# Side-chain substitutions in a minibinder designed against a DUF6678 protein

The starting design was a 65-residue minibinder, modelled with an N-terminal loop and two helices lying against its target, a DUF6678 family protein from Bacillaceae. All structures and binding effects described here were computed, and experiments might show otherwise.

Target sequence: MEDYKIKVQQAINERQLSSIMNNTKWRGLQSAVKEEFPITPSFQVKFLLDDFSIPEDFGEENWYSGDWEEGLEPFFAVEWIRVNLKYTSSKGLLLEPEVTDYTDEFIKLLKRLKIPFLKEDNTIRIYGYVRSTDIFS

Starting binder sequence: QEEEENVAFWTLEDLIEFFEDQFEEFMEEMEDDDDEDDQELYFQQLQRNFPILLQLYLKSQAAQQ

Structure prediction before any mutation:
């Protein structure tokens, strides 16, 4: 039975949310990250019916690769994701760490896929559902 | 500053394609679900989605100025 999917639809209607993604766009992003992006970035996903994102924070997860294969499914339940695109590596105990930033490349990918996004400090946020367009300039 | 670059560029064709994809997805769900209350949930969402998608399109057009 589709009890989970109906519960998601009920929550969407109760919160008066509108979907700004679809299966085509989520699958396109999933495929592009897996096949074209130079790294497999870590991300948080917040599902509509869950209280907390997965994971709840990035912590010291510079080497954590997000599960882009299954971690975004089901697409219809994804409220938002946050993608971490700055990665720090140690060059030695006494040296300043090296930072590699993939934000510009990820933004180029999002623009090609026509996916709306928010640039937040060190991360990119992508909403599956919104109440209004006010968060976009 | 970075927030001002957060609207993806959409053409009118992008808007139409996006909504057509959503419409087809919902029609498939309603075809598989005989419950009229469930079908009404999908219709309500579809009706709510289009004005928001149009607003995103308009904002993406304004952002190109």
């Amino acid at each position: 039975m589709e009890d989970y999917k109906i519960k998601v639809q009920q929550a969407i209607n109760e919160r008066q949310l509108s979907s700004i993604m679809n299966n085509t766009k989520w699958r396109g992003l999933q495929s592009a990250v897996k096949e074209e992006f130079p790294i497999t970035p870590s991300f948080q996903v917040k599902f509509l019916l869950d209280d907390f994102s997965i994971p709840e924070d990035f912590g010291e997860e510079n080497w954590y690769s997000g599960d882009w294969e299954e971690g975004l499914e089901p697409f219809f339940a994804v409220e938002w994701i946050r993608v971490n695109l700055k990665y720090t590596s140690s060059k030695g105990l006494l040296l300043e760490p090296e930072v590699t930033d993939y934000t510009d490349e990820f933004i180029k990918l999002l623009k090609r896929l026509k996916i709306p996004f928010l640039k937040e400090d060190n991360t990119i946020r992508i909403y599956g559902y919104v109440r209004s367009t006010d968060i976009f300039s | 500053q970075e927030e001002e670059e957060n609207v993806a560029f959409w053409t009118l064709e992008d808007l139409i394609e996006f909504f057509e994809d959503q419409f087809e997805e919902f029609m498939e769900e309603m075809e598989d679900d005989d419950d009229e209350d469930d079908q009404e949930l999908y219709f309500q969402q579809l009706q709510r989605n289009f004005p928001i998608l149009l607003q995103l399109y308009l904002k993406s057009q304004a952002a190109q100025q």

The binder's N-terminal loop ran along target residues Lys114 to Leu118. Helix 1 formed salt bridges with target Lys114 and Lys5 and crossed the target segment from Ser19 to Lys25. Helix 2 followed the target's N-terminal helix, passed over its Gln16 to Ile20 loop and reached target Thr133 and Phe136. Each variant was made from, and compared with, the best design up to that point, called the current lead.

## The central target loop and the adjoining helix

Asn49→Tyr was predicted to leave the binder holding the target less tightly. Both side chains rested against target Ser18 and Ser19, but only asparagine hydrogen-bonded to the Ser19 backbone. A small amide probably suited this stretch of main chain better than a bulky ring.

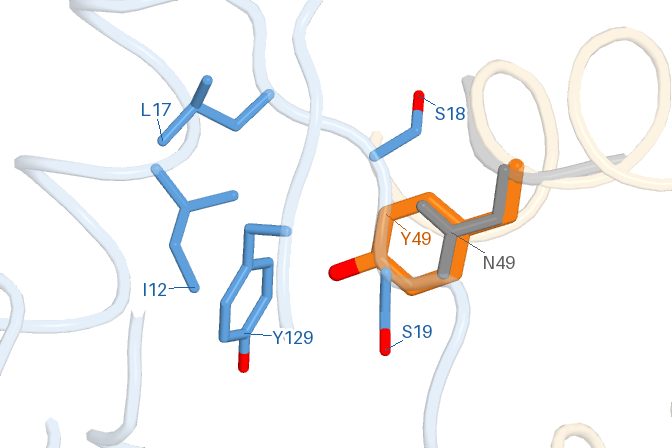
Asn49→Tyr, with the old side chain in gray, the new one in orange and target residues, including Leu17, Ser18 and Ser19, in blue. In every panel, a dashed line is a polar contact in that particular model; the text goes by what most predictions agree on, which may be fewer bonds.

For Gln44→Arg, no appreciable effect on affinity was expected. Glutamine and arginine each only grazed target Asn13, so the added charge apparently found no partner. The starting design remained the current lead.

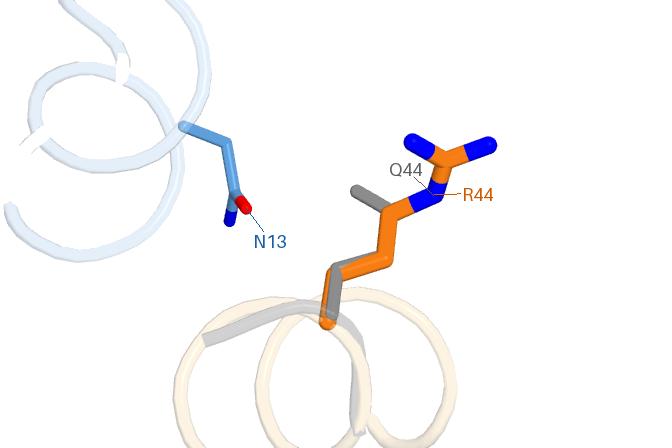
Gln44→Arg beside target Asn13.

Gln22→Ser was of interest because it hardly moved predicted binding. Glutamine had hydrogen-bonded to target Ser19 and to the backbone at Ser19 and Met21, whereas serine made no lasting contact. Those bonds therefore seemed dispensable, although the substitution was not carried forward.

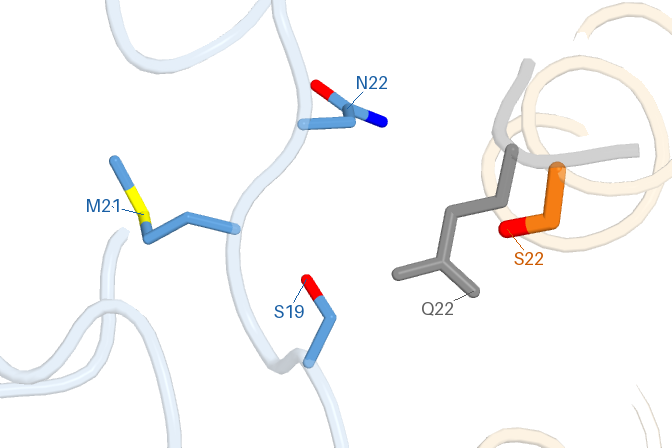
Gln22→Ser with target Ser19, Met21 and Asn22.

Asp38→Leu made the binder bind better in the model and gave a new lead. Aspartate had lain against target Ile6, and leucine covered both Ile6 and Gln9. A nonpolar side chain was plausibly a better neighbour for isoleucine than a carboxylate, which is costly to remove from water. Binder Glu25 also gained contacts with target Asn22 and the Thr24 backbone.

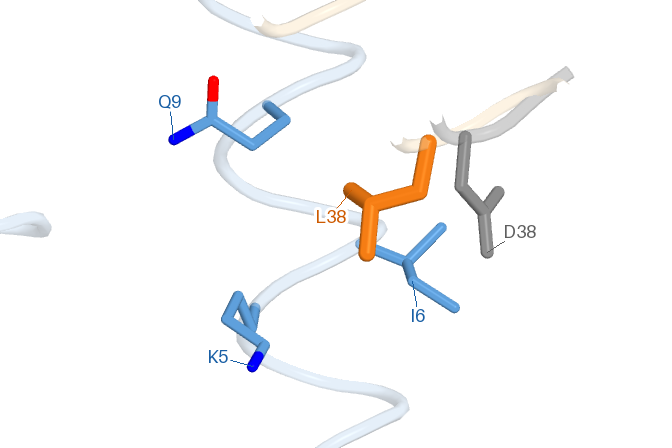
Asp38→Leu with target Lys5, Ile6 and Gln9.

Arg48→Tyr was predicted to leave the binder far less tightly bound. Arginine had lain along target Asn13 and Gln16, hydrogen-bonding to Asn13 and the Leu17 backbone, while its own backbone bonded to target Ser18. Tyrosine merely brushed that serine. The rigid ring probably could not reproduce the reach and hydrogen-bond donors of arginine.

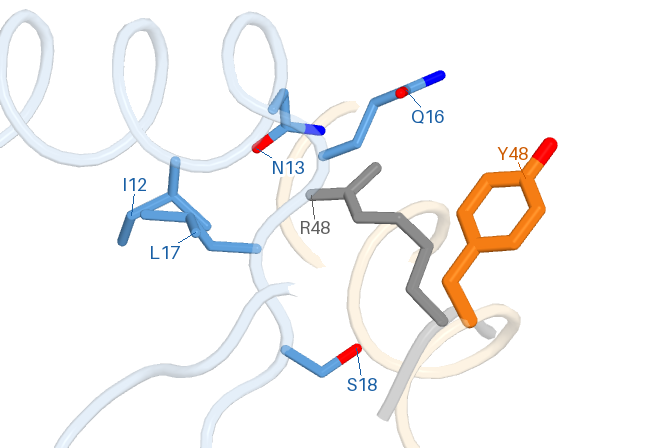
Arg48→Tyr with target Asn13, Gln16, Leu17 and Ser18.

The computed effect of Leu41→Thr on affinity was detrimental. Leucine had spanned Gln9, Gln10 and Asn13 on the target helix, while threonine reached only Gln9. A new hydrogen bond from binder Gln44 to target Asn13 did not compensate, suggesting that even this polar surface benefited from a larger aliphatic cover.

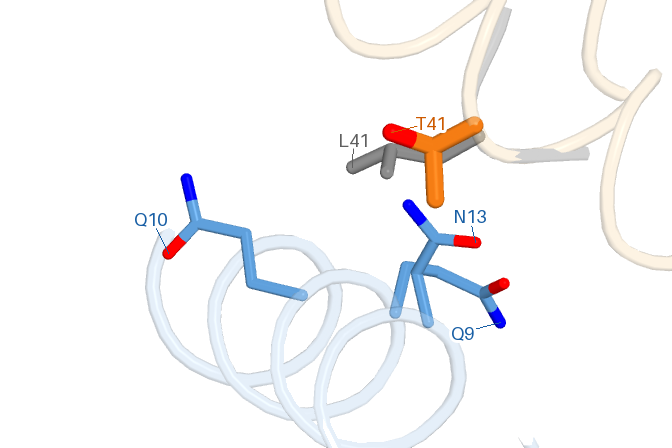
Leu41→Thr with target Gln9, Gln10 and Asn13.

## The binder's N-terminal loop and the middle of helix 2

Asn6→Glu + Tyr42→Arg + Gln44→Glu + Leu53→Phe merited attention because it severely impaired predicted binding. Binder Glu6 kept the backbone pairing with target Phe117 and gained a salt bridge to Lys111, but lost target Leu118 and Ser137. Binder Arg42 came near the like charge of target Lys5, Phe53 lacked leucine's fit against target Ile20, and Glu44 stayed peripheral. Repulsion and poorer packing were both plausible causes, but neither was isolated.

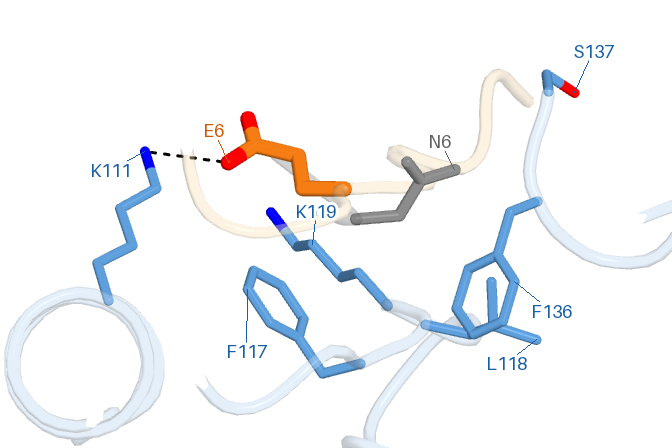
Asn6→Glu with target Lys111, Phe117, Leu118 and Ser137.

With Ala8→Val, the modelled binder bound much as before, and the current lead was retained. Valine kept alanine's contact with target Lys114 and added Phe117. Meanwhile, binder Asn6 lost its bond to target Ser137 and binder Val7 left target Phe136, so gains and losses along the loop may have cancelled.

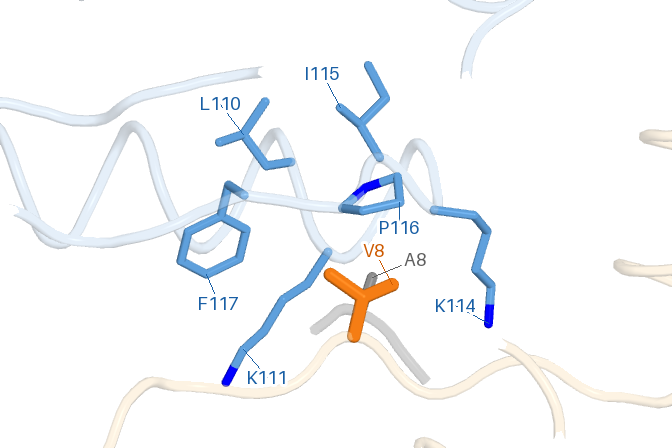
Ala8→Val with target Lys114, Ile115, Pro116 and Phe117.

Gln45→Ile was expected to loosen the binder's hold on the target. Glutamine had hydrogen-bonded to target Gln9 and touched Ile12. Isoleucine touched both, as well as target Asn13, but offered no polar group, and several contacts from binder helix 1 disappeared. A branched hydrocarbon seemed a poor match for this partly polar site.

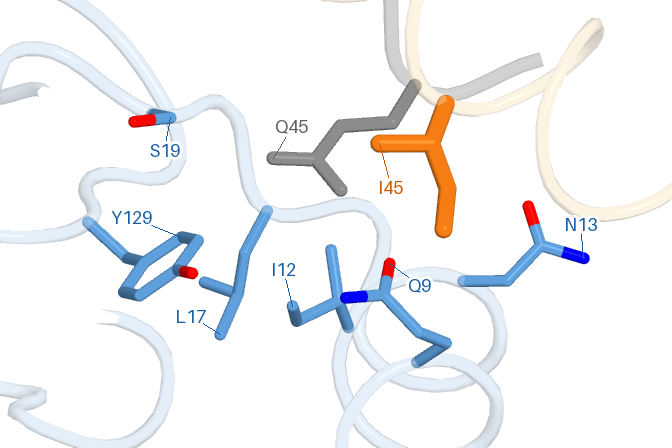
Gln45→Ile with target Gln9, Ile12 and Asn13.

For Gln45→Arg, the predicted effect on affinity was unfavorable. Arginine preserved both the hydrogen bond to target Gln9 and the packing against Ile12, so the local contacts did not explain the result. More distant bonds, from binder Asn6 and Gln22, were lost. Together with the isoleucine variant, this suggested a preference for a neutral amide at position 45.

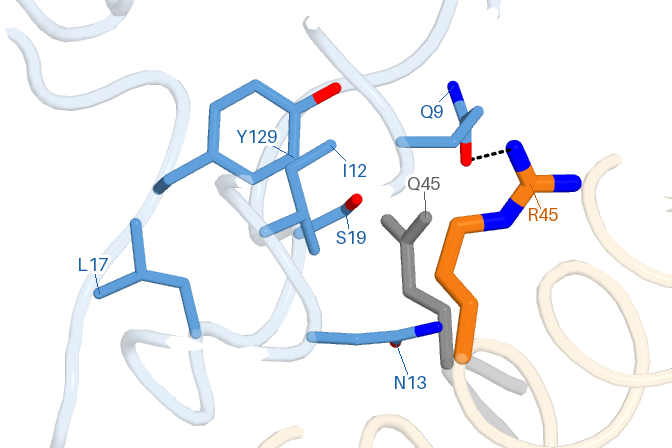
Gln45→Arg with target Gln9, Ile12 and Asn13.

## Helix 1 and its neighbours across the interface

Phe18→Ser was of interest because it improved predicted binding, and it joined Leu38 in the current lead. The ring had covered target Ile20, Met21, Asn22 and Lys25, whereas serine hydrogen-bonded to Lys25. Binder Asp21 also came into contact with target Asn22, although binder Gln45 lost its bond to target Gln9. A small hydroxyl-bearing residue may have let helix 1 settle more comfortably against this partly polar patch.

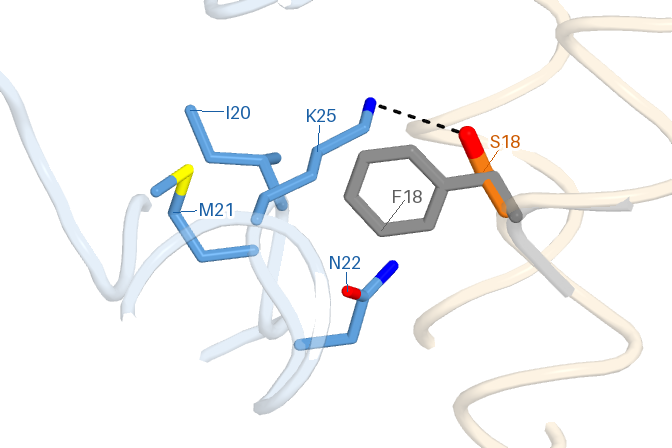
Phe18→Ser with target Ile20, Met21, Asn22 and Lys25.

Glu5→Ile + Asp14→Pro + Arg48→Gln + Asn49→Phe made the binder bind far worse in the model. It could not be placed reliably on the target, so its new contacts were unknown. The variant removed the side chains that had formed a salt bridge with target Lys114 and hydrogen bonds to the target backbone at Leu17 and Ser19. Any of these losses, or the proline in helix 1, could have contributed.

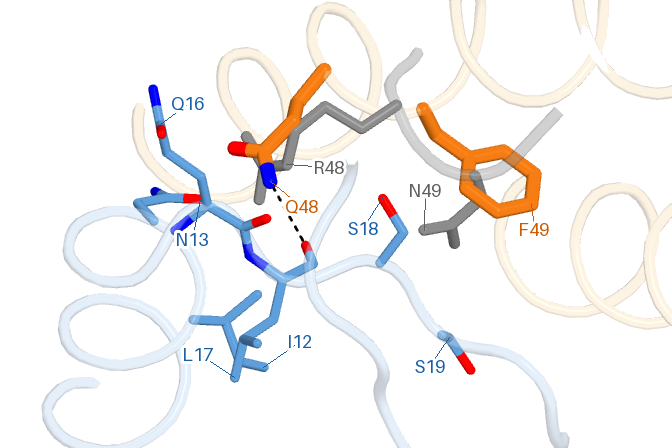
Arg48→Gln + Asn49→Phe with target Asn13, Gln16, Leu17, Ser18 and Ser19.

Glu29→Gln + Leu38→Gln + Arg48→Phe + Leu56→Ile was predicted to leave the target less tightly held. Binder position 29 lost its salt bridge to target Lys5, and position 38 exchanged packing against target Met1, Ile6 and Gln9 for a hydrogen bond to Gln9. Binder Phe48 kept only the backbone bond to target Ser18, while Ile56 retained target Ile20 and Phe136 but lost Thr133. The earlier single substitutions pointed to positions 38 and 48 as likely contributors.

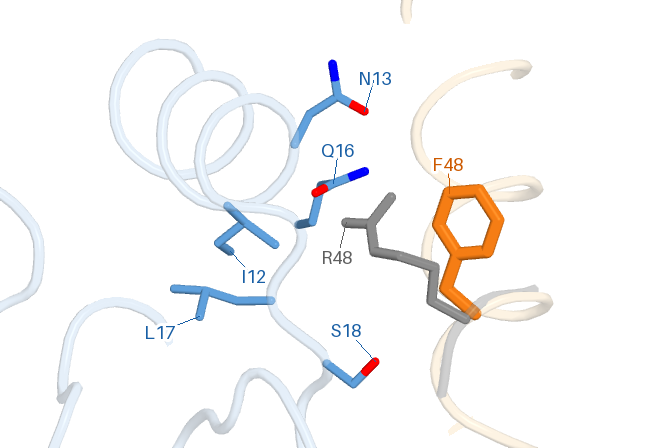
Arg48→Phe with target Asn13, Gln16, Leu17 and Ser18.

## Helix 2 and the loop between the helices

The expected effect of Ile52→Pro on affinity was detrimental. Isoleucine had bridged target Ser18, Ser132 and Thr133, but proline touched only Ser18, and binder Gln55 lost its hydrogen bond to target Thr133. Proline lacks a backbone amide hydrogen, so it may have distorted helix 2 as well as shortening the side chain's reach.

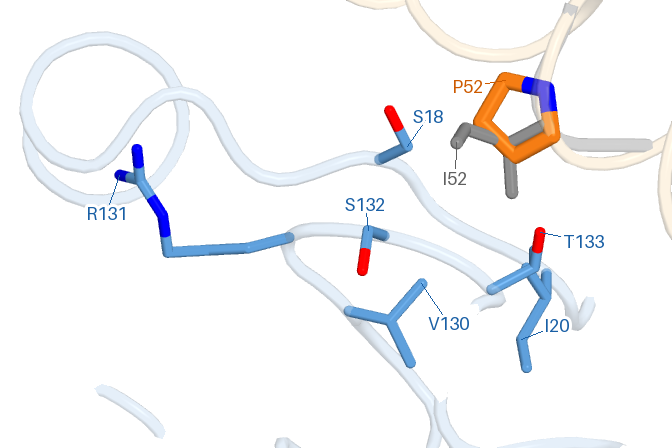
Ile52→Pro with target Ser18, Ser132 and Thr133.

Glu5→Val + Asp33→Trp + Leu41→Ser + Arg48→Tyr merited attention because it greatly weakened computed binding. Binder Val5 had no stable partner, and Trp33 lay against target Lys5 where aspartate had touched Met1. Binder Ser41 hydrogen-bonded to target Asn13 but gave up leucine's packing, and Tyr48 again scarcely reached target Ser18. Arg48→Tyr alone had already caused a large predicted loss, making it a likely contributor here.

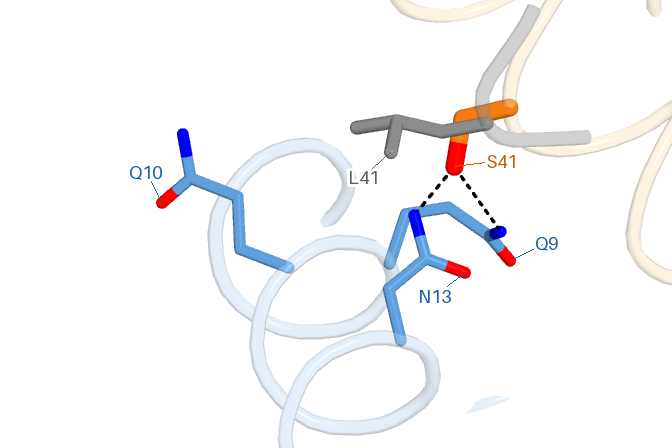
Leu41→Ser with target Gln9, Gln10 and Asn13.

With Glu5→Asp + Tyr42→Ala + Gln45→Asn + Gln55→Glu, the binder was predicted to bind about as well as the current lead, which was kept. Binder Asp5 stayed marginal, and Ala42 lost most of tyrosine's contact with target Gln9. Binder Asn45 hydrogen-bonded to that glutamine and its backbone, while Glu55 preserved the bond to target Thr133. The result fitted an amide preference at position 45, although opposing effects could have been masked.

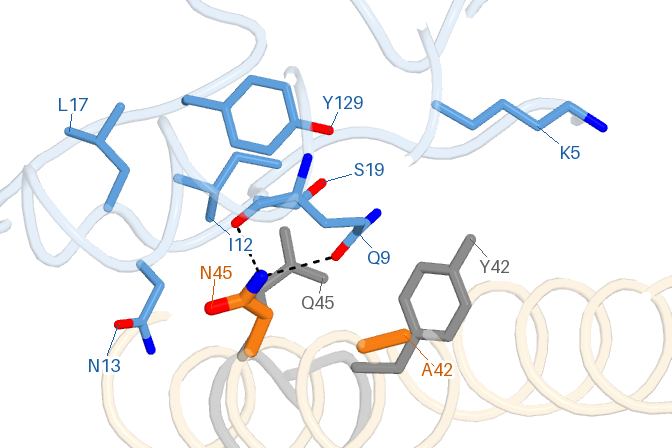
Gln45→Asn + Tyr42→Ala with target Lys5, Gln9, Ile12 and Asn13.

Asp14→Tyr + Arg48→Trp + Leu53→Ser + Leu56→Tyr was expected to leave the binder much less tightly bound, and no dependable binding arrangement emerged. In the current lead, Asp14 had paired with target Lys114, Arg48 had engaged the central target loop, and both leucines had rested on target Ile20. Polar and nonpolar contacts were probably disturbed together, but their shares could not be separated.

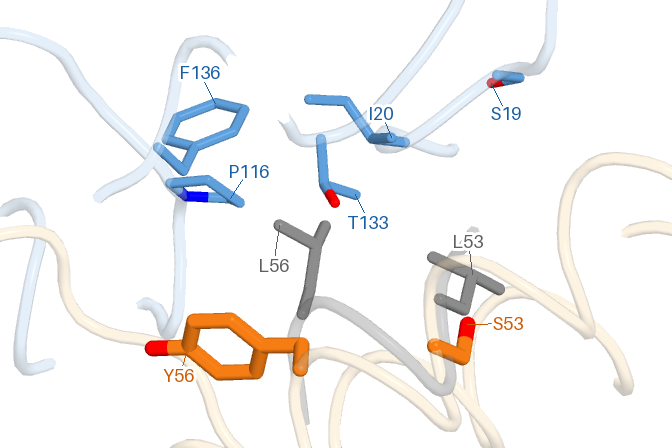
Leu56→Tyr + Leu53→Ser, laid onto the current lead's pose, with target Ile20, Pro116, Thr133 and Phe136.

For Asp21→Gly + Glu29→Phe + Asp33→Tyr + Leu56→Ile, the predicted effect on affinity was beneficial, and all four substitutions were kept. Binder Tyr33 hydrogen-bonded to target Asp3 and lay across Asp3, Lys5 and Ile6, where aspartate had touched only target Met1. Binder Phe29 replaced the salt bridge to target Lys5 with packing, Ile56 exchanged target Thr133 for Pro116, and Gly21 largely withdrew from target Asn22. Aromatic cover of the target's N-terminal region may have helped, but no substitution was tested alone.

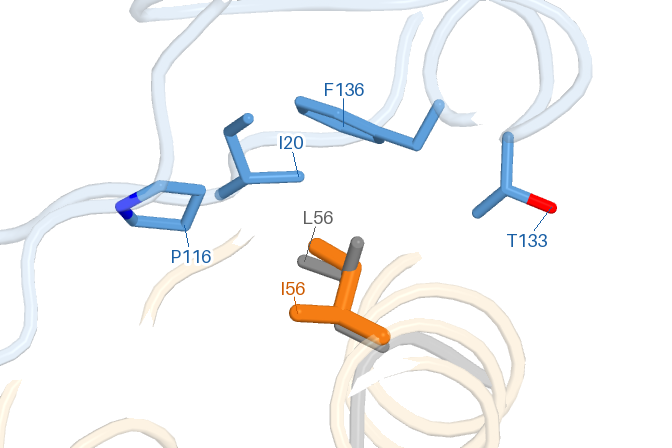
Leu56→Ile with target Ile20, Pro116, Thr133 and Phe136.

## The interface as a whole

The best design combined Phe18→Ser + Asp21→Gly + Glu29→Phe + Asp33→Tyr + Asp38→Leu + Leu56→Ile and was predicted to bind far better than the starting design, with a confidently modelled interface.

Final binder sequence: QEEEENVAFWTLEDLIESFEGQFEEFMEFMEDYDDEDLQELYFQQLQRNFPILLQIYLKSQAAQQ

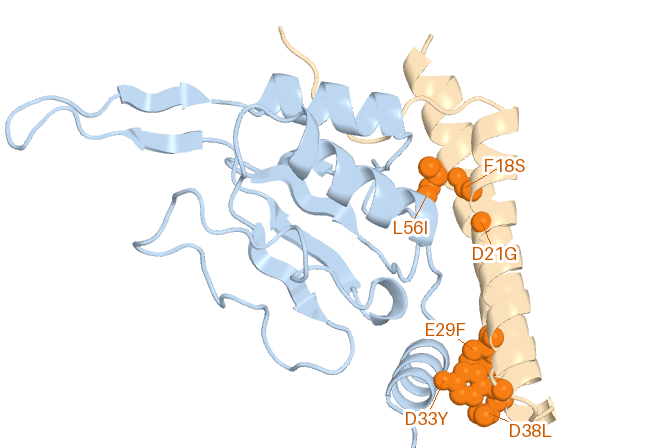
The final complex, with the target in pale blue, the binder in pale orange and side chains that differ from the start as orange spheres.

The predictions favored an interface carried largely by binder helix 2. At its centre, Arg48 and Asn49 supplied hydrogen bonds to the backbone of the target loop, and every variant that replaced either fared worse. Around them, the predictions favored aliphatic side chains at binder positions 38, 41 and 52 and a neutral amide at 45. On helix 1, serine was preferred to phenylalanine at position 18, facing target Lys25.

Support came only from combined substitutions for aromatic residues at binder positions 29 and 33, aspartate at 14 opposite target Lys114, and aliphatic residues at 53 and 56 over target Ile20. Binder positions 8, 22 and 44 tolerated the single substitutions tried. The predictions argued against aromatic rings at 48 or 49, a small polar residue at 41, isoleucine or arginine at 45, and proline at 52.